Changing a nanobody's interface with an actinomycete protein

The target is a putative tRNA adenosine deaminase-associated protein from Actinomycetota, possibly just one domain of it. Its binding site centres on a loop running from A110 to G116. Around that loop lie a helical stretch from E88 to I92, a helical face bearing A125, D126, L129 and E133, and a strand carrying R67, close to E65.

Target sequence: MTYFAAVVTRSGHRWRTAEADLTGCESLADLGDIVGDTVGDVRLLLIEQDDEYAAIVRLDAGDDEPRAFLTDGHSADAYPLAAVVAEELTEIGTDDLADDEDAPPAHDSAPFGDAGIVADLGTDADGLLALCEHEGTLPVDVLFAVCEKAGCGEAFEELRG

The binder is a 122-residue nanobody, numbered sequentially along the chain rather than by an antibody scheme.

Starting sequence: QVQLVESGGGSVQPGGSLRLSCVVSGYINVFQGLGWFRQVPGKGLEWVSGIHKYKGNTYYADSVKGRFTISQDNAKNTVYLQMNSLKPEDTAMYYCAALSLNLRPLSSVLYWGKGTQVTVSS

Structure prediction before any mutation:
């Protein structure tokens, strides 16, 4: 149940960060509304939970639909919040937290979603995937690396304190 | 990472048909769609068709509507382009592409295939 979530927004050359409360979010659209209530041309929701996964949700000004990325697709089978992130990406229900003992997992442990989600912010698809593959890298460190390249690393680090 | 391998190109008479295939390997769930682009000799790169990997929505350039059909077989991680009623102006190198959201613009391409040549001539 406990997670870290932050909204990170850019206006002009200035970044702002704030912790986010995701209580009541049941869909990717709900997560998009969290960032949509903020001011900025780039708007990110960054999520980390239990050192098991990180997620990025993005809805820039003028976008119709949010984009999302999940560092570990398998976490959508175990974590309701990760399942919310993953469900809208595929329109395949991952909500069934009650696993059938004989059924294969709905998701593998590979990254899942839109690997290009922060390519314009300095971490291209191959770079993001490489961060997820690096042994010993915590999910929150993926978020730090993304924020460093985007230019909001100091703001993100301050929030984590 | 993600690899895309096209096949099915070749030479055909005007009015003929070809079916292109593109097999995807590596991280197969890190993009939202698949599409086809083409490079006509002496011209720029042109978007041809796209398919949303999960929703199944298909999209076509006006120049190929009614003649080309994009489809996919998720069990084989393969996307197809059925090309009917081919014209000499369809002669091009055809590239498969893995796409971010917004399946049309070149800026949405995450990964490119190597291309397969289609030649339409009498």

All structures here are computed, and each change in binding reflects a model's assessment of the predicted interface, with nothing measured. Each trial alters the best design so far, the incumbent, and is compared with it.

At the start, the binder's CDR1 lies along the central loop, with N29, V30 and F31 making backbone hydrogen bonds to target G113 and A115. Binder Y27 rests on target A110, P111 and L129 and hydrogen-bonds to E133. CDR2 reaches target E65, T90 and E91, while CDR3 meets target R67, D114, A125 and D126.

Trial 1 combines Q32→V in CDR1, Y54→F in CDR2 and L101→Y in CDR3, and the binder is predicted to bind more strongly. V32 stays against target D114, and Y101 against target R67. Without its hydroxyl, the ring at 54 trades target T90 for L89 and I92, hydrophobic partners that suit phenylalanine. Binder L110 also picks up target A125. The credit cannot yet be divided, and all three swaps enter the incumbent.

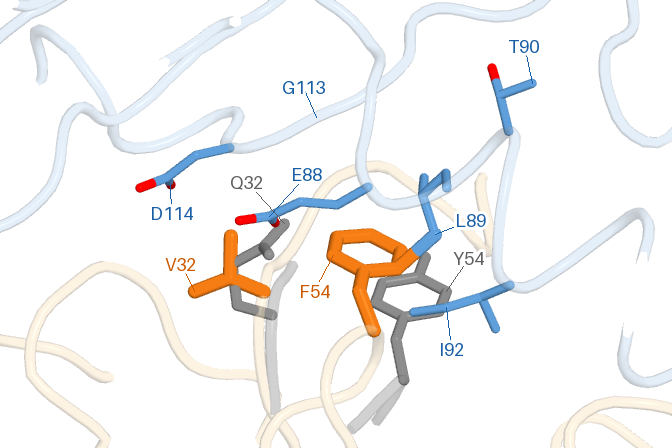
Y54→F and Q32→V near target L89, T90, I92 and D114, with old side chains gray, new ones orange and target residues blue. In every panel, a dashed line is a polar contact in that particular model; some don't hold up in repeat predictions, and the text doesn't count them.

Trial 2 makes S100→K and L110→Y in CDR3, and predicted affinity falls sharply. In the incumbent, S100 hydrogen-bonds to target R67 and D114, and L110 sits against target G116 and A125. The variant has no reliable docked position. A long, positive lysine may be unwelcome beside arginine, and tyrosine may be too bulky at 110, but either could be responsible. Both are dropped.

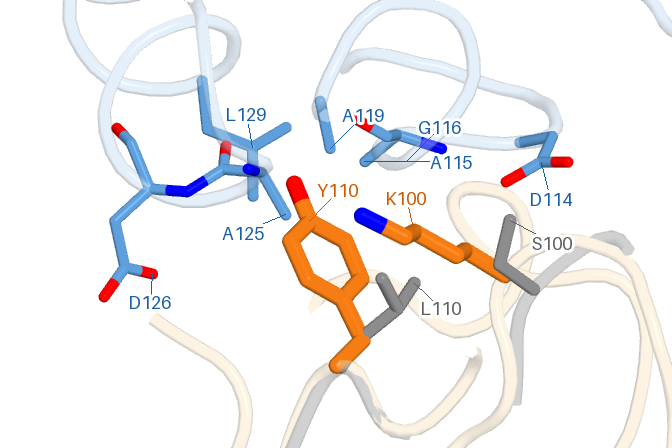
S100→K and L110→Y, laid onto the earlier pose, near target D114, G116 and A125.

Trial 3 tries R104→S in CDR3, and modelled engagement of the target is essentially unchanged. Neither residue keeps a steady contact with the target, so the long side chain and its charge seem dispensable. The incumbent stands.

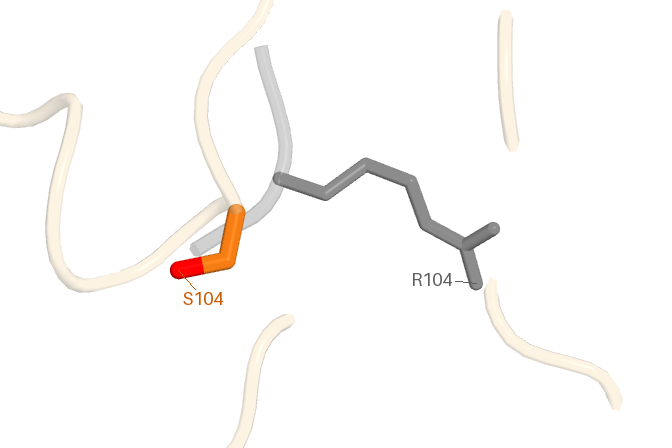
R104→S, with the old binder laid onto the new pose and no target residue close enough to draw.

With L110→F in trial 4, the binder is expected to bind far less strongly. Leucine's fit against target G116 and A125 gives way to a complex the model cannot place with confidence. Glycine and alanine present a surface close to the backbone, which may leave little room for a rigid ring. That would also fit the tyrosine in trial 2. Leucine stays.

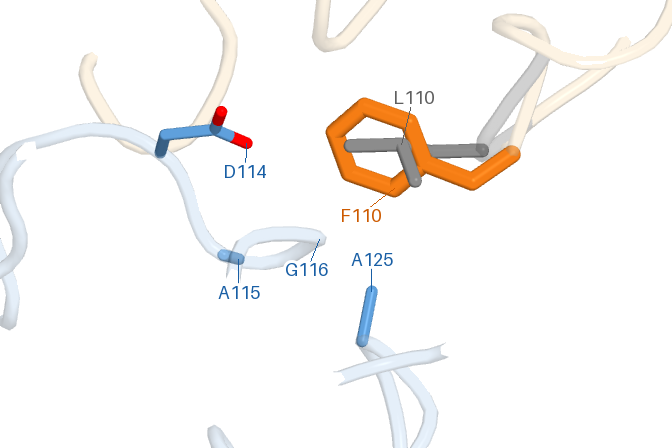
L110→F beside target A115, G116 and A125.

Trial 5 makes K53→H in CDR2, and predicted affinity goes up. Neither side chain touches the target consistently, so contacts do not explain the gain. An indirect effect on the loop holding F54 and K55 is possible. H53 joins the incumbent.

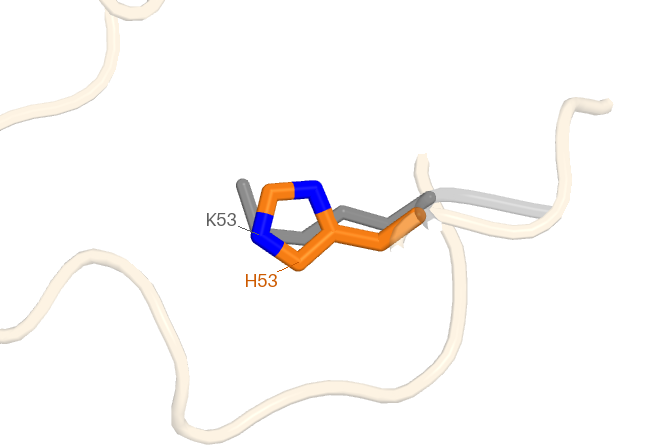
K53→H, with no target residue close enough to draw.

Trial 6 puts Y111→W in CDR3, and computed engagement strengthens. Tyrosine lay against target D126 and hydrogen-bonded to it. Tryptophan, which can donate through its ring NH, keeps a hydrogen bond to D126 while resting on target A125 and L129. Its broader ring probably covers the hydrophobic part of this helix better. W111 is carried forward.

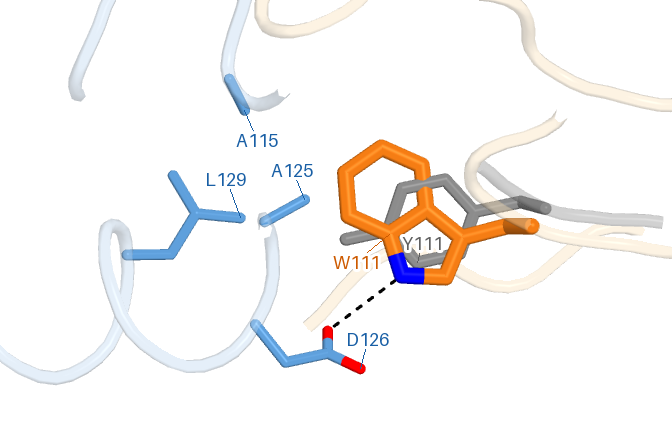
Y111→W beside target A125, D126 and L129.

Given V32→F in CDR1 and N102→Y in CDR3, the binder in trial 7 is predicted to bind much more weakly. F32 extends beyond target D114 to L89 and G113, while position 102 has no lasting contact before or after. Elsewhere, binder K55 loses its salt bridge to target E65, and S100 its hydrogen bond to target R67. The new ring at 32 may lever the binder away from those partners, though Y102 cannot be excluded. Neither swap is kept.

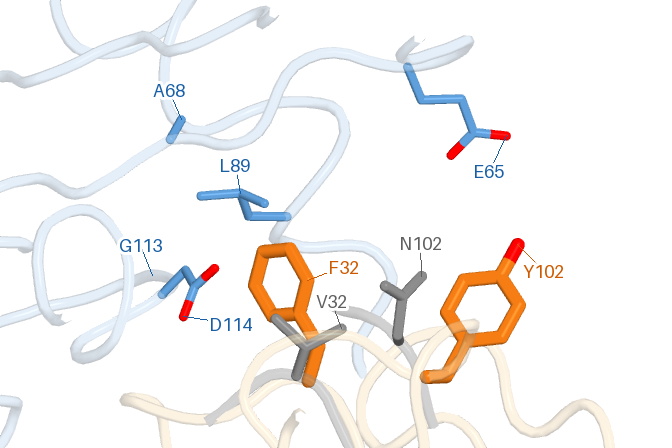
V32→F and N102→Y, with target E65, L89, G113 and D114.

Trial 8 restores a hydroxyl with F54→Y, and predicted affinity goes down. Both rings contact target L89 and F112, and tyrosine adds T90. Binder W111 gains packing on target D126, but L110 leaves target G116. The hydroxyl finds no hydrogen bond in the target and may disturb the fit of a hydrophobic patch. This lone reversal suggests that F54 contributed in trial 1, and it remains.

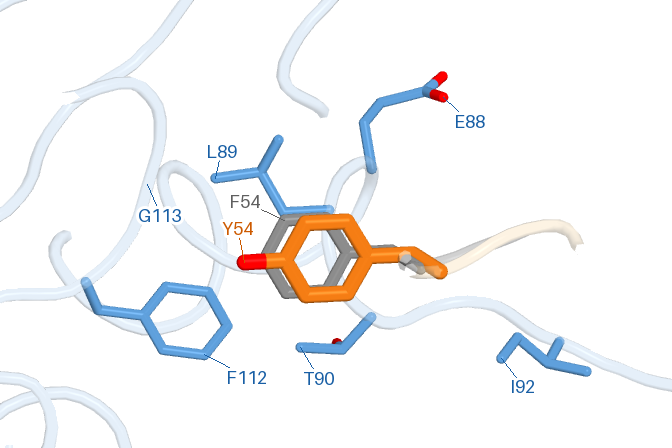
F54→Y near target L89, T90 and F112.

Trial 9 brings together K55→R in CDR2 with S100→P and Y101→D in CDR3, and modelled engagement weakens drastically. The incumbent's K55 pairs with target E65 and touches I92, while S100 and Y101 both meet target R67. No trustworthy pose emerges for the variant. Arginine preserves the charge, but proline removes the serine hydroxyl and constrains the backbone, and aspartate puts a negative charge in place of a ring on an acidic target. The causes cannot be separated, and all three are discarded.

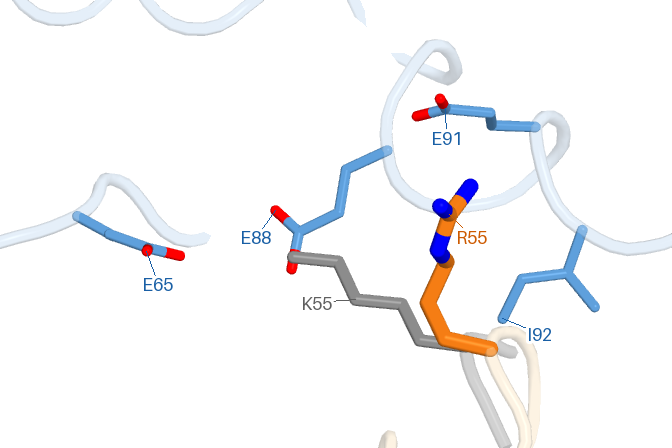
K55→R, laid onto the earlier pose, near target E65, E88, E91 and I92.

After Y101→F in trial 10, the binder is expected to bind about as strongly. The ring still lies on target R67, and the backbone at 101 adds a hydrogen bond to target D114. Aromatic rings often pack well against arginine, and the hydroxyl appears to matter little here. The incumbent keeps Y101.

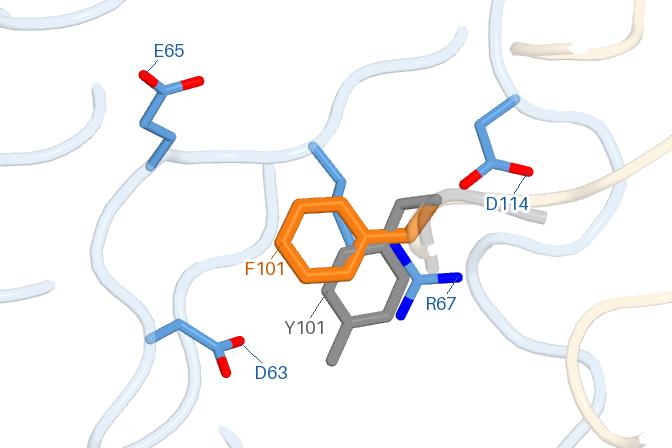
Y101→F near target R67 and D114.

Trial 11 pairs R104→S with P105→S in CDR3, and predicted affinity rises. Neither position has a steady target contact in either design, yet binder F54 gains a backbone hydrogen bond with target I92. R104→S alone made little difference in an earlier background, which points to P105→S or the combination. Removing proline may let the loop relax and the binder settle differently. Both serines are adopted.

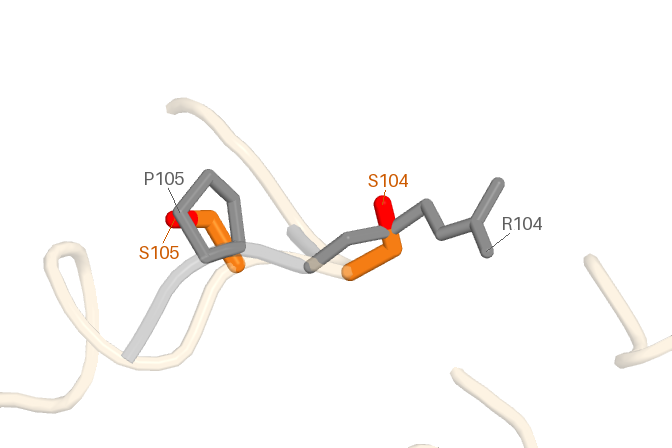
R104→S and P105→S, with no target residue close enough to draw.

Trial 12 tries S100→N, and computed engagement drops steeply. Asparagine touches target D114 but loses serine's hydrogen bonds to both it and R67. Binder F54 also loses its backbone bond with target I92, and L110 its contact with target G116. Serine's short hydroxyl can both donate and accept, and apparently fits where even a modestly larger polar group does not. S100 stays.

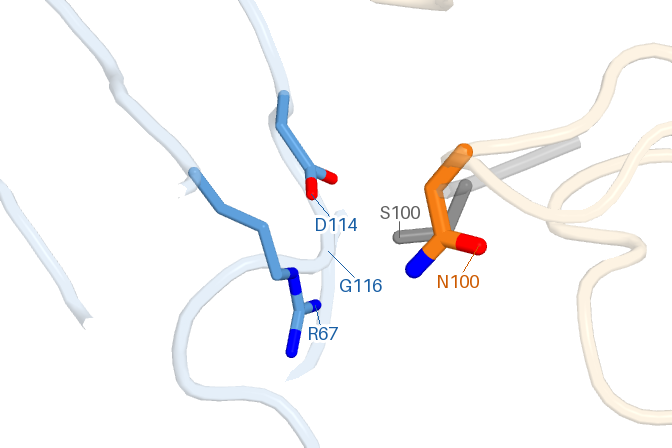
S100→N among target R67, D114 and G116.

With N29→I in CDR1, the binder in trial 13 is predicted to bind far less strongly. Asparagine rests on target F112 while its backbone bonds to G113, whereas the isoleucine variant cannot be docked with confidence. Asparagine tolerates backbone shapes that branched isoleucine resists, so the swap may distort CDR1. It is dropped.

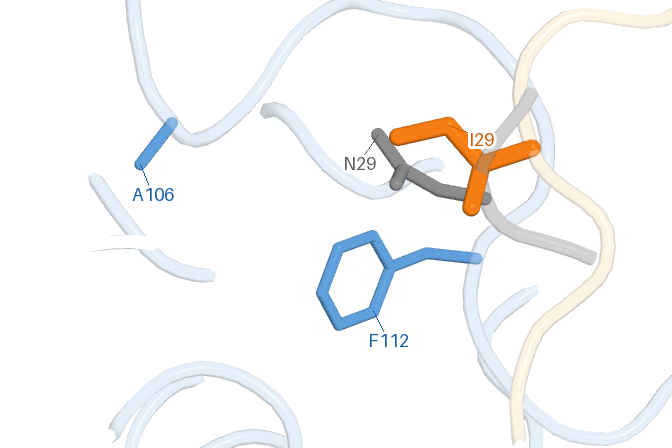
N29→I, laid onto the earlier pose, near target A106 and F112.

Trial 14 makes N29→R, and predicted affinity goes down sharply. Arginine keeps the contacts with target F112 and G113 and adds a hydrogen bond to the backbone of target A106. In CDR2, however, F54 loses its backbone bond with target I92, and K55 loses its salt bridge, by now with target E88. Together with trial 13, this suggests that compact asparagine helps seat the binder as a whole. N29 remains.

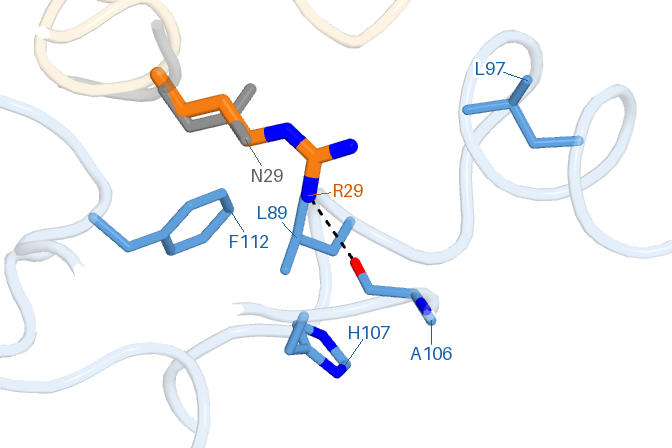
N29→R near target A106, H107 and F112.

Trial 15 combines S100→D and Y101→A, and modelled engagement wanes severely. The model finds no dependable arrangement for the complex. Aspartate might pair with target R67, but would also face the like charge of D114, while alanine removes the ring that covered R67. Either swap could do the damage, and neither is kept.

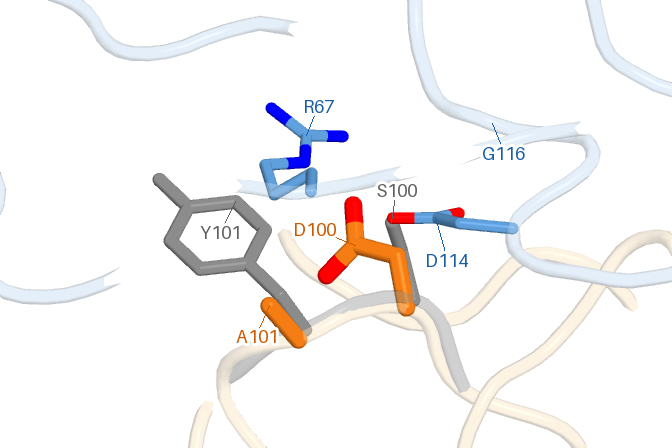
S100→D and Y101→A, laid onto the earlier pose, near target R67, D114 and G116.

The best design is the one from trial 11, carrying Q32→V, K53→H, Y54→F, L101→Y, R104→S, P105→S and Y111→W. It has a confidently modelled interface and is predicted to bind far more strongly than the starting nanobody.

Final sequence: QVQLVESGGGSVQPGGSLRLSCVVSGYINVFVGLGWFRQVPGKGLEWVSGIHHFKGNTYYADSVKGRFTISQDNAKNTVYLQMNSLKPEDTAMYYCAALSYNLSSLSSVLWWGKGTQVTVSS

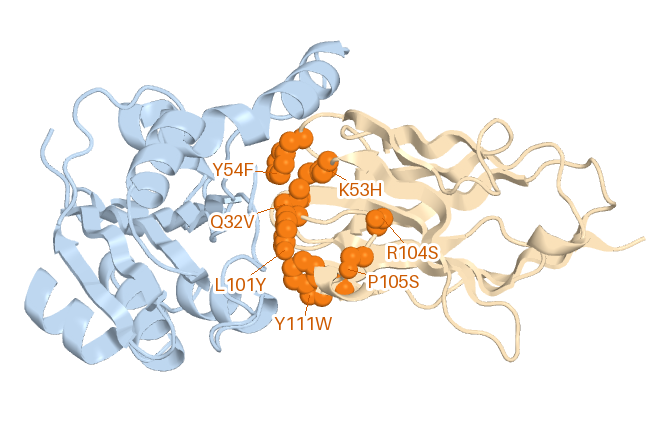
The final complex, with the target pale blue, the binder pale orange and side chains that differ from the start as orange spheres.

For this target, the predictions favor a CDR1 that pairs its backbone with target G113 and A115, with asparagine at binder position 29. Binder Y27 and V30 also cover target P111 and L129, though neither was varied. In CDR2, phenylalanine at 54 suits target L89 and F112, and K55 supplies a positive charge among the target's glutamates. In CDR3, the predictions favor serine at 100 between target R67 and D114, either tyrosine or phenylalanine at 101 over R67, leucine at 110 against target G116 and A125, and tryptophan at 111 on target A125, D126 and L129. Away from direct contact, they favor histidine at 53 and the serine pair at 104 and 105.

The changes to avoid are replacing S100 or N29, placing an aromatic ring at 110 and adding a hydroxyl at 54. Rings at 32 and 102 are also suspect, though they were only tried together. A new local contact is a poor guide by itself, since several variants gain one while losing contacts elsewhere and are predicted to bind more weakly.